Designing a minibinder for a ketosteroid isomerase-like protein

The target is a ketosteroid isomerase-like protein from Deinococcales.

Target sequence: MNDQEILNFLRRHLESIYTRDWITYQATTAEDLALYEHFVTPHRQDGLAFHRFMIENSWATGGRSHHLSLLEPRVQWLADGQVAVISYTLMLSLASDSGIEHRSVNETRVIENREGEWQVVHVHKSPAGA

Starting binder sequence: MTVVERALKYLDSQGEDAPLSASLLRFMIDQLGGDNQKLRDFIQTMIANADELNFDGFGFDDEFLDALIDILSN

Backbone model:
Amino acid sequence: MNDQEILNFLRRHLESIYTRDWITYQATTAEDLALYEHFVTPHRQDGLAFHRFMIENSWATGGRSHHLSLLEPRVQWLADGQVAVISYTLMLSLASDSGIEHRSVNETRVIENREGEWQVVHVHKSPAGA
Amino acid sequence: MTVVERALKYLDSQGEDAPLSASLLRFMIDQLGGDNQKLRDFIQTMIANADELNFDGFGFDDEFLDALIDILSN
Repeated sequence: MNDQEILNFLRRHLESIYTRDWITYQATTAEDLALYEHFVTPHRQDGLAFHRFMIENSWATGGRSHHLSLLEPRVQWLADGQVAVISYTLMLSLASDSGIEHRSVNETRVIENREGEWQVVHVHKSPAGA
Repeated sequence: MTVVERALKYLDSQGEDAPLSASLLRFMIDQLGGDNQKLRDFIQTMIANADELNFDGFGFDDEFLDALIDILSN
């Protein structure tokens, strides 16, 4: 697994959230996920329930056309290549009646190889600015 | 009344056609284990991010924002 390959995995995982793809989301995410979703609460959310709620209710896009941009991604390899810590700014672009809307968030996702399956085990989000 | 009790009272006043934002509030009460301070923190965070959360279909409009403010009040 190299930087480009794990970034491709990350993009597939992120797209699953924004395209309502629960099957892919569940296949790429650990059931013991730890999540900080700063837009919603300062408190840690454990497990898949929060993202399941978002996906089932189309919260992220409302069905609008979207584009995800990973800005300045950095991959740090740990545990002899079995863990990747990926830090980036995620920019979501949404088409609307009034043009294109952009939203940004800084994210860290930790991805672990568990018995040959890569899974996101930790998500931390923070403000990216305007 | 506690912030949890006020939030539940607000949710009870919403019929079966409650907006998605009200569904999020109910979901988060359960996720936070009915903890009053954690729910207060969640509601304050949503108010602080109202502009980012106010999009079509979610139901985070001025009426819901006013309800959240009332829930934080005594």

All structures and effects on binding described here come from computational prediction, not from laboratory measurement.

The first mutant changes Q to M at position 31, in the binder's second helix, and is predicted to bind as well as the starting design. Methionine gives up a hydrogen bond to target Q45 and rests against target A49 instead, apparently an even exchange. The starting design remains the current lead, which changes only when a mutant outperforms it.

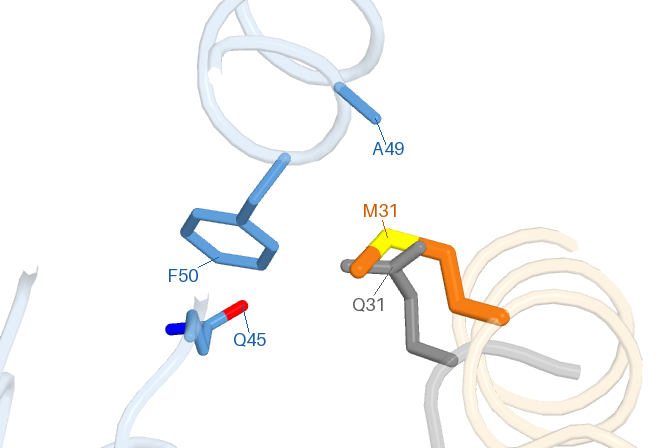
Q to M at position 31, with the old side chain gray, the new one orange, and target Q45, A49 and F50 blue. Throughout, dashed lines are the polar contacts of just the one model drawn; the discussion ignores those that don't recur across predictions.

When F to R at position 27, M to W at position 28 and L to F at position 53 are introduced together, predicted binding is greatly weakened. In the lead, F27 and M28 of helix 2 cover target V40, T41, A49, F50 and F53, while L53 of helix 3 only grazes the target. Charge and extra bulk may suit this largely nonpolar patch poorly, but the mutant cannot be placed reliably, so its contacts are unknown.

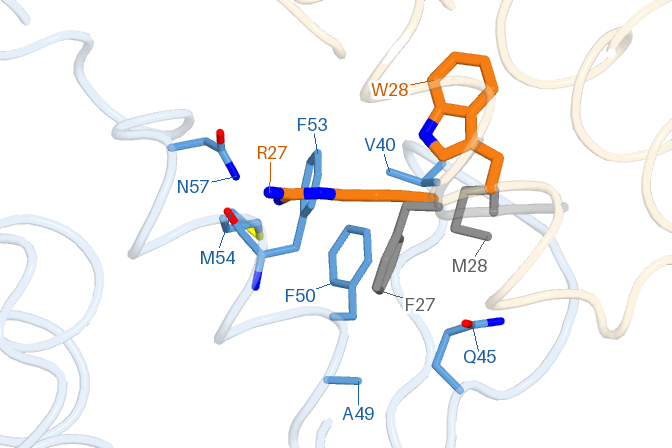
F to R at position 27 and M to W at position 28, overlaid on the lead's pose near target V40, F50 and F53.

With N to M at position 49, in helix 3, the modelled complex is about as tight as before. Methionine still lies against target F39 but loses the hydrogen bond to its backbone, suggesting that this bond is dispensable.

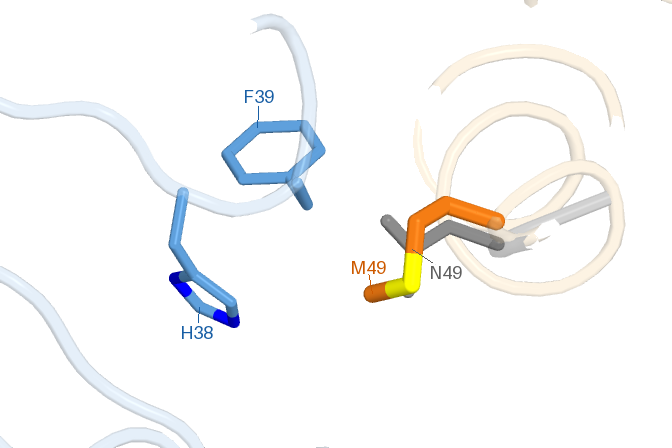
N to M at position 49, beside target H38 and F39.

The mutant with D to Y at position 56, also in helix 3, looks like a better binder in the prediction. Aspartate has no lasting contact, whereas tyrosine packs against target F39, W59 and L92, and binder E52 gains a salt bridge to target R103. An aromatic ring probably suits these hydrophobic neighbors better than a short, charged side chain. This mutant becomes the current lead.

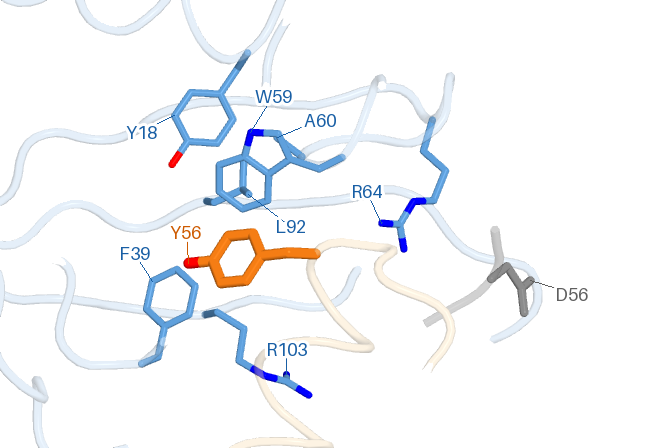
D to Y at position 56, with the old binder overlaid on the new pose near target F39, W59 and L92.

Combining F to V at position 27, L to S at position 32 and K to L at position 38 leaves a weaker predicted binder. In helix 2, V27 keeps target F50 and F53 but loses A49, and S32 gives up a faint contact with target H43, which L38 in helix 3 still touches. Shrinking two hydrophobic side chains may thin the packing, though their effects are not separated.

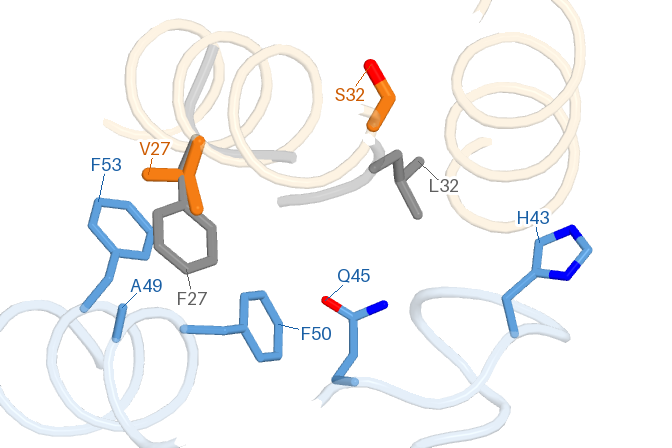
F to V at position 27 and L to S at position 32, near target H43, A49, F50 and F53.

With F to Y at position 42, F to Y at position 58 and I to R at position 69, the binder's predicted hold tightens. Y42, in helix 3, keeps target V40 but loses T41. The loop residue Y58 adds target F50 to its contacts with M54 and W59, while position 69 in helix 4 stays off the interface. Broader loop packing may help, but no single mutation can take the credit. All three pass into the current lead.

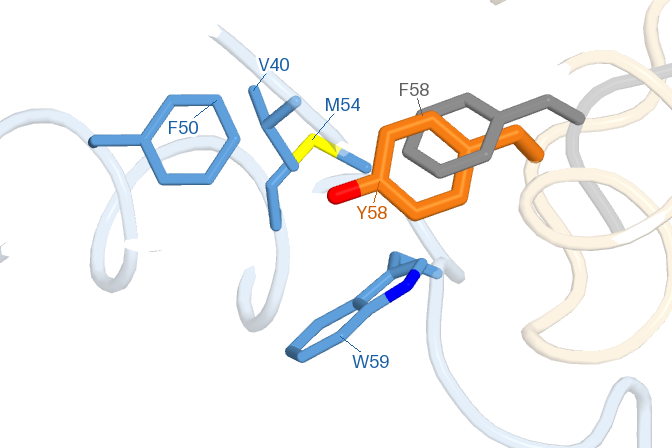
F to Y at position 58, near target F50, M54 and W59.

The mutant with L to I at position 20, in helix 2, is predicted to match the current lead. Leucine touches target N57 and S58, whereas isoleucine keeps only N57, at no evident cost.

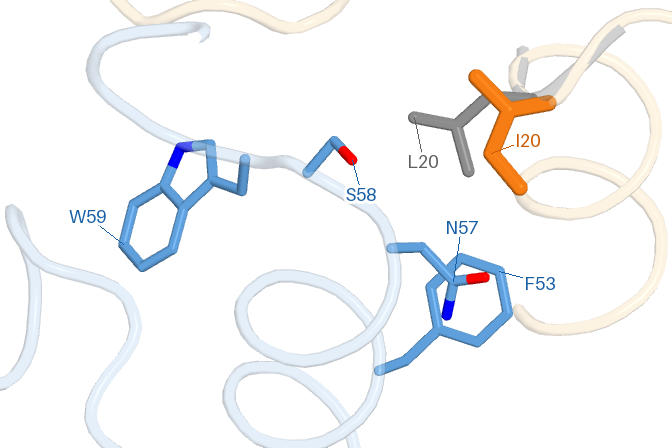
L to I at position 20, beside target N57 and S58.

When L to M at position 20, G to Y at position 57 and Y to V at position 58 are introduced, computed binding weakens. M20 keeps leucine's contacts. In the loop, Y57 gains a hydrogen bond to target E37 and packing against F39 and M54, but V58 trades packing against target F50, M54 and W59 for a backbone hydrogen bond to S58. Losing the ring, or glycine's flexibility, may outweigh the gains.

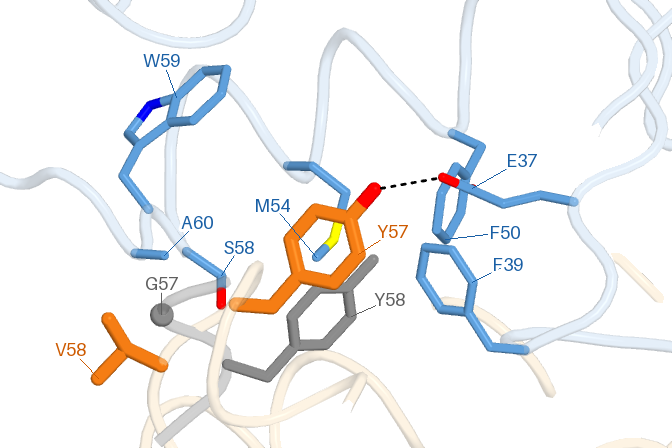
G to Y at position 57 and Y to V at position 58, near target E37, F39, M54 and S58.

When K to L at position 38 is made alone, the predicted complex is no tighter or looser. Both side chains lie against target H43, so the charge seems unnecessary. Although the lead has since changed, this points to binder positions 27 and 32 as the likelier problem in the earlier mutant containing L38.

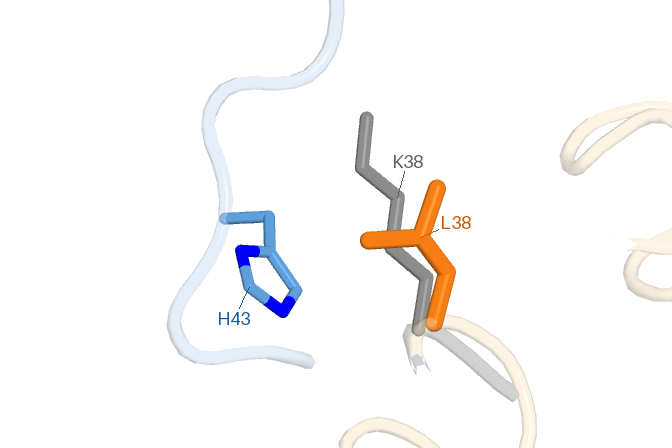
K to L at position 38, beside target H43.

The mutant with L to A at position 20 looks neither better nor worse in the model. Alanine no longer reaches target N57 or S58, which suggests that leucine gains little from these polar neighbors.

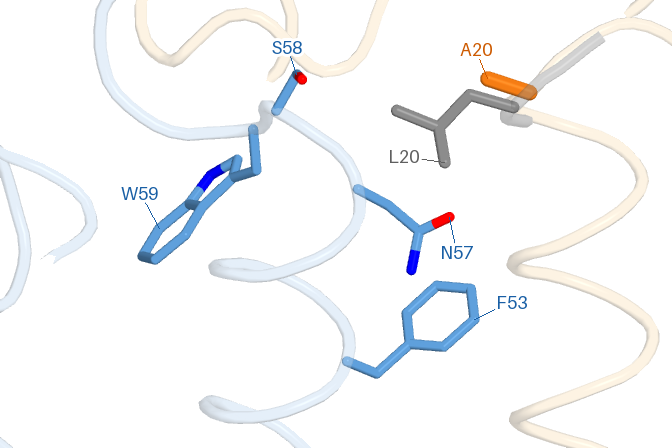
L to A at position 20, near target N57 and S58.

Changing E to N at position 52, in helix 3, leaves an equally good predicted binder. Glutamate rests on target F39 in this lead, while the shorter asparagine only brushes F39 and R103. The lost packing appears to matter little.

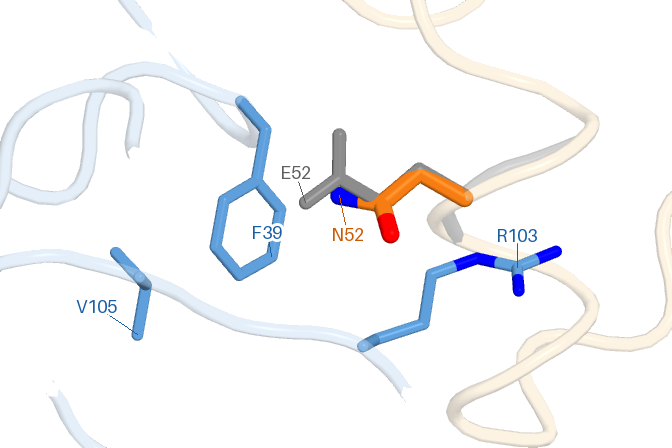
E to N at position 52, near target F39 and R103.

With F to W at position 55, in helix 3, the computed hold on the target is unchanged. Both rings lie against target L92, L94, E101, H102 and R103. Tryptophan adds a hydrogen bond to target E101, which may merely replace bonds to water.

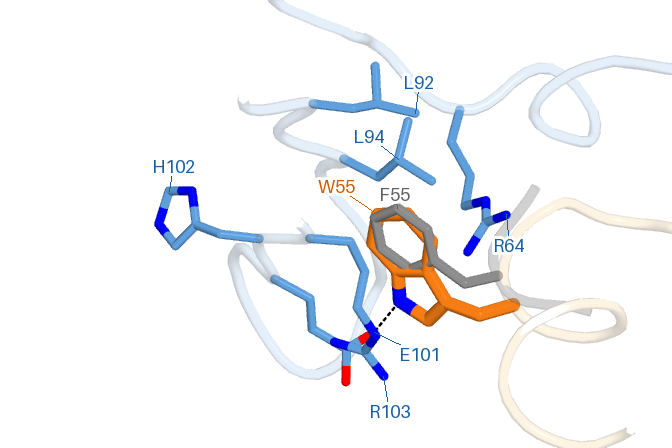
F to W at position 55, near target L92, L94, E101 and R103.

A mutant with L to S at position 20, S to P at position 21 and G to D at position 57 is expected to bind as well as the current lead. S20 loses target N57 and S58, and position 21, also in helix 2, remains out of contact. D57 forms a salt bridge with target R64, but the combination yields no net benefit.

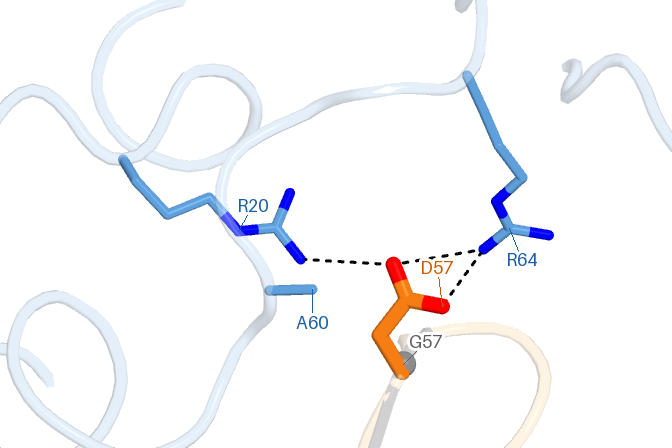
G to D at position 57, near target A60 and R64.

Introducing F to M at position 27, F to Y at position 55 and Y to V at position 58 weakens predicted binding. M27 keeps target F50 and F53 but loses A49. Y55 retains most of its packing and exchanges a backbone hydrogen bond to target R64 for bonds to the target backbone at L92 and E101. V58 keeps target M54 but loses F50 and W59. Both mutants containing V58 fare worse, which casts suspicion on it without isolating it.

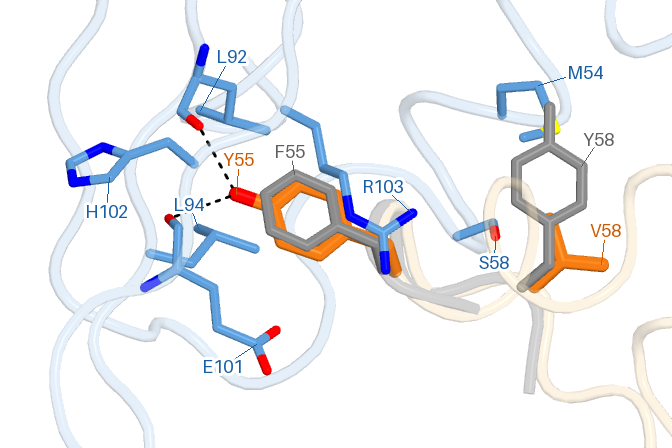
F to Y at position 55 and Y to V at position 58, near target M54, S58, L92 and E101.

When Y to T at position 42 is introduced, the modelled complex is much tighter. Tyrosine leans on target V40, whereas threonine packs against target T41 and forms a hydrogen bond with it. Binder M28 also regains target V40 and T41, and binder Q31 bonds to target Q45. The small polar side chain probably both complements this target loop and lets neighboring residues settle against it. This mutant becomes the current lead.

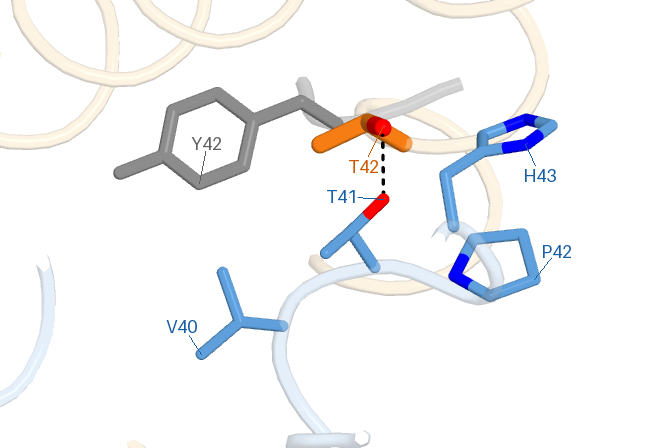
Y to T at position 42, beside target V40 and T41.

The mutant with T to V at position 42, M to Y at position 46 and Y to F at position 58 looks like a worse binder in the prediction. V42 still touches target T41 but lacks the hydroxyl to bond with it. Y46, in helix 3, meets target V40 as methionine does. F58 packs against target M54 and W59, whereas Y58 in this lead only skims the target. The missing hydrogen bond is a plausible cause, though the other mutations may contribute.

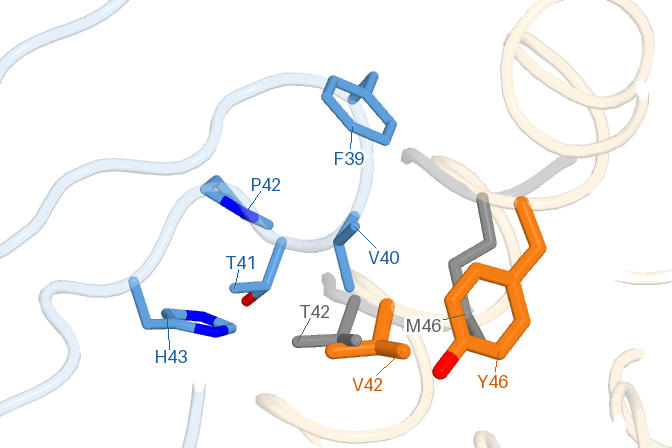
T to V at position 42 and M to Y at position 46, near target V40 and T41.

Changing F to L at position 27 leaves predicted binding equally strong. Leucine loses target A49 but still covers F50 and F53, so neither an aromatic ring nor that lost contact seems essential.

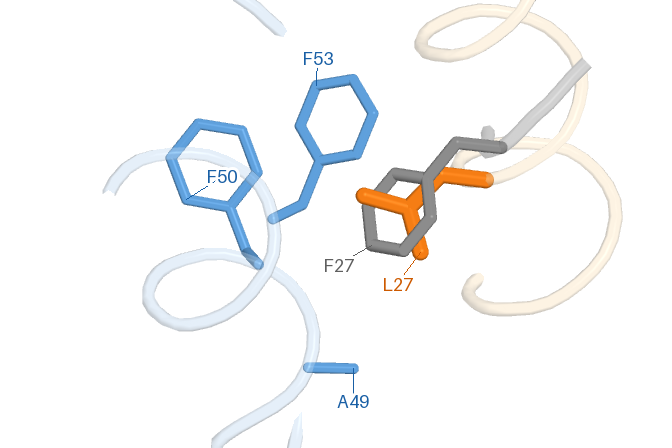
F to L at position 27, near target A49, F50 and F53.

With E to Q at position 52, the predicted hold stays about the same. Glutamine keeps target F39 but loses this lead's salt bridge to target R103. As with asparagine, removing the charge appears to cost little.

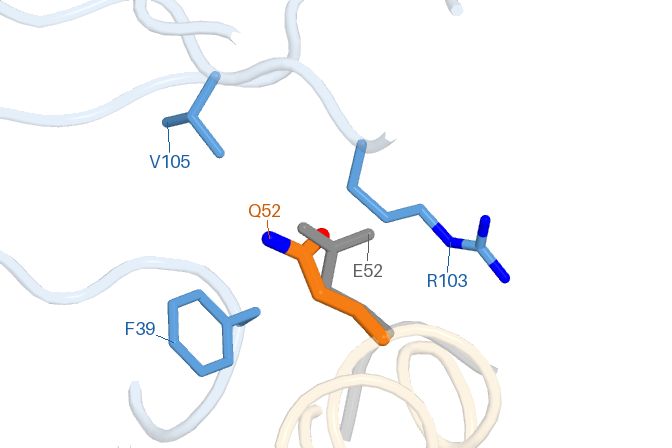
E to Q at position 52, near target F39 and R103.

The mutant with N to I at position 49 is predicted to bind worse than the current lead. Both residues touch target F39, although binder T45 loses target T41, so the contacts explain little. Since methionine is tolerated here in the starting design, the trouble may be isoleucine's branching near the helix backbone rather than its hydrophobicity.

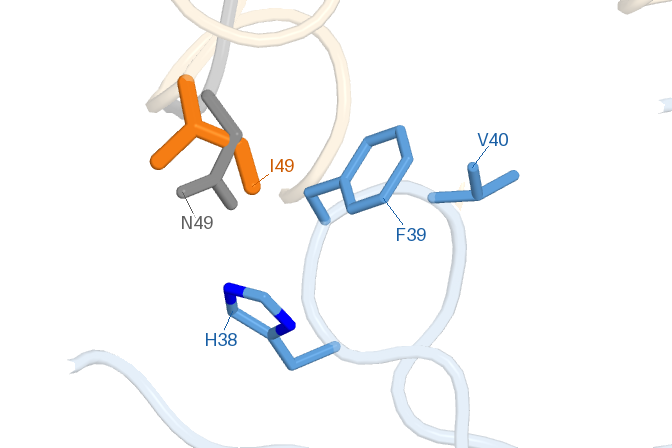
N to I at position 49, near target H38, F39 and V40.

The best design overall is the current lead, which carries F to T at position 42, D to Y at position 56, F to Y at position 58 and I to R at position 69. It is predicted to bind far better than the starting design.

Its sequence is: MTVVERALKYLDSQGEDAPLSASLLRFMIDQLGGDNQKLRDTIQTMIANADELNFYGYGFDDEFLDALRDILSN

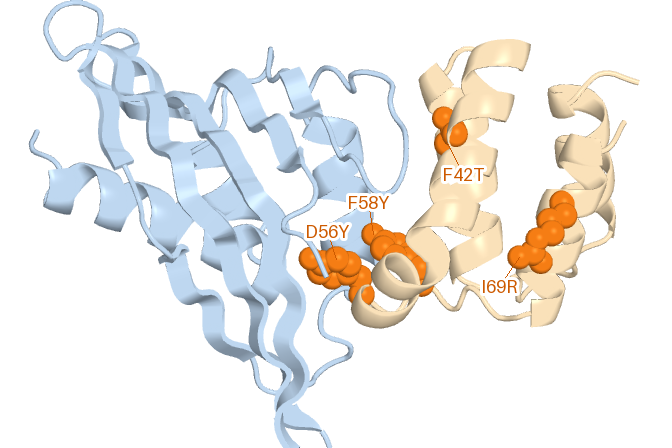
The whole final complex, with the target pale blue, the binder pale orange and side chains that differ from the start as orange spheres.

The predictions favor a binder whose second and third helices cover the target's nonpolar patches and fit closely around its loop from F39 to H43. The clearest preferences are for a small hydrogen-bonding threonine at position 42, facing target T41, and an aromatic tyrosine at position 56, against target F39 and L92. Around them, the favored designs have phenylalanine or leucine at position 27 for target F50 and F53, methionine at position 28 near target V40, and an aromatic ring at position 55 for target L92 and L94.

Binder positions 20, 31, 38 and 52 tolerate the single mutations tried, and salt bridges appear to add little. The predictions disfavor isoleucine at position 49 and, compared with threonine, a bulky tyrosine at position 42. On the less certain evidence of combined mutations, they also argue against arginine at position 27 with tryptophan at 28, smaller side chains at both 27 and 32, and valine at 42 or 58.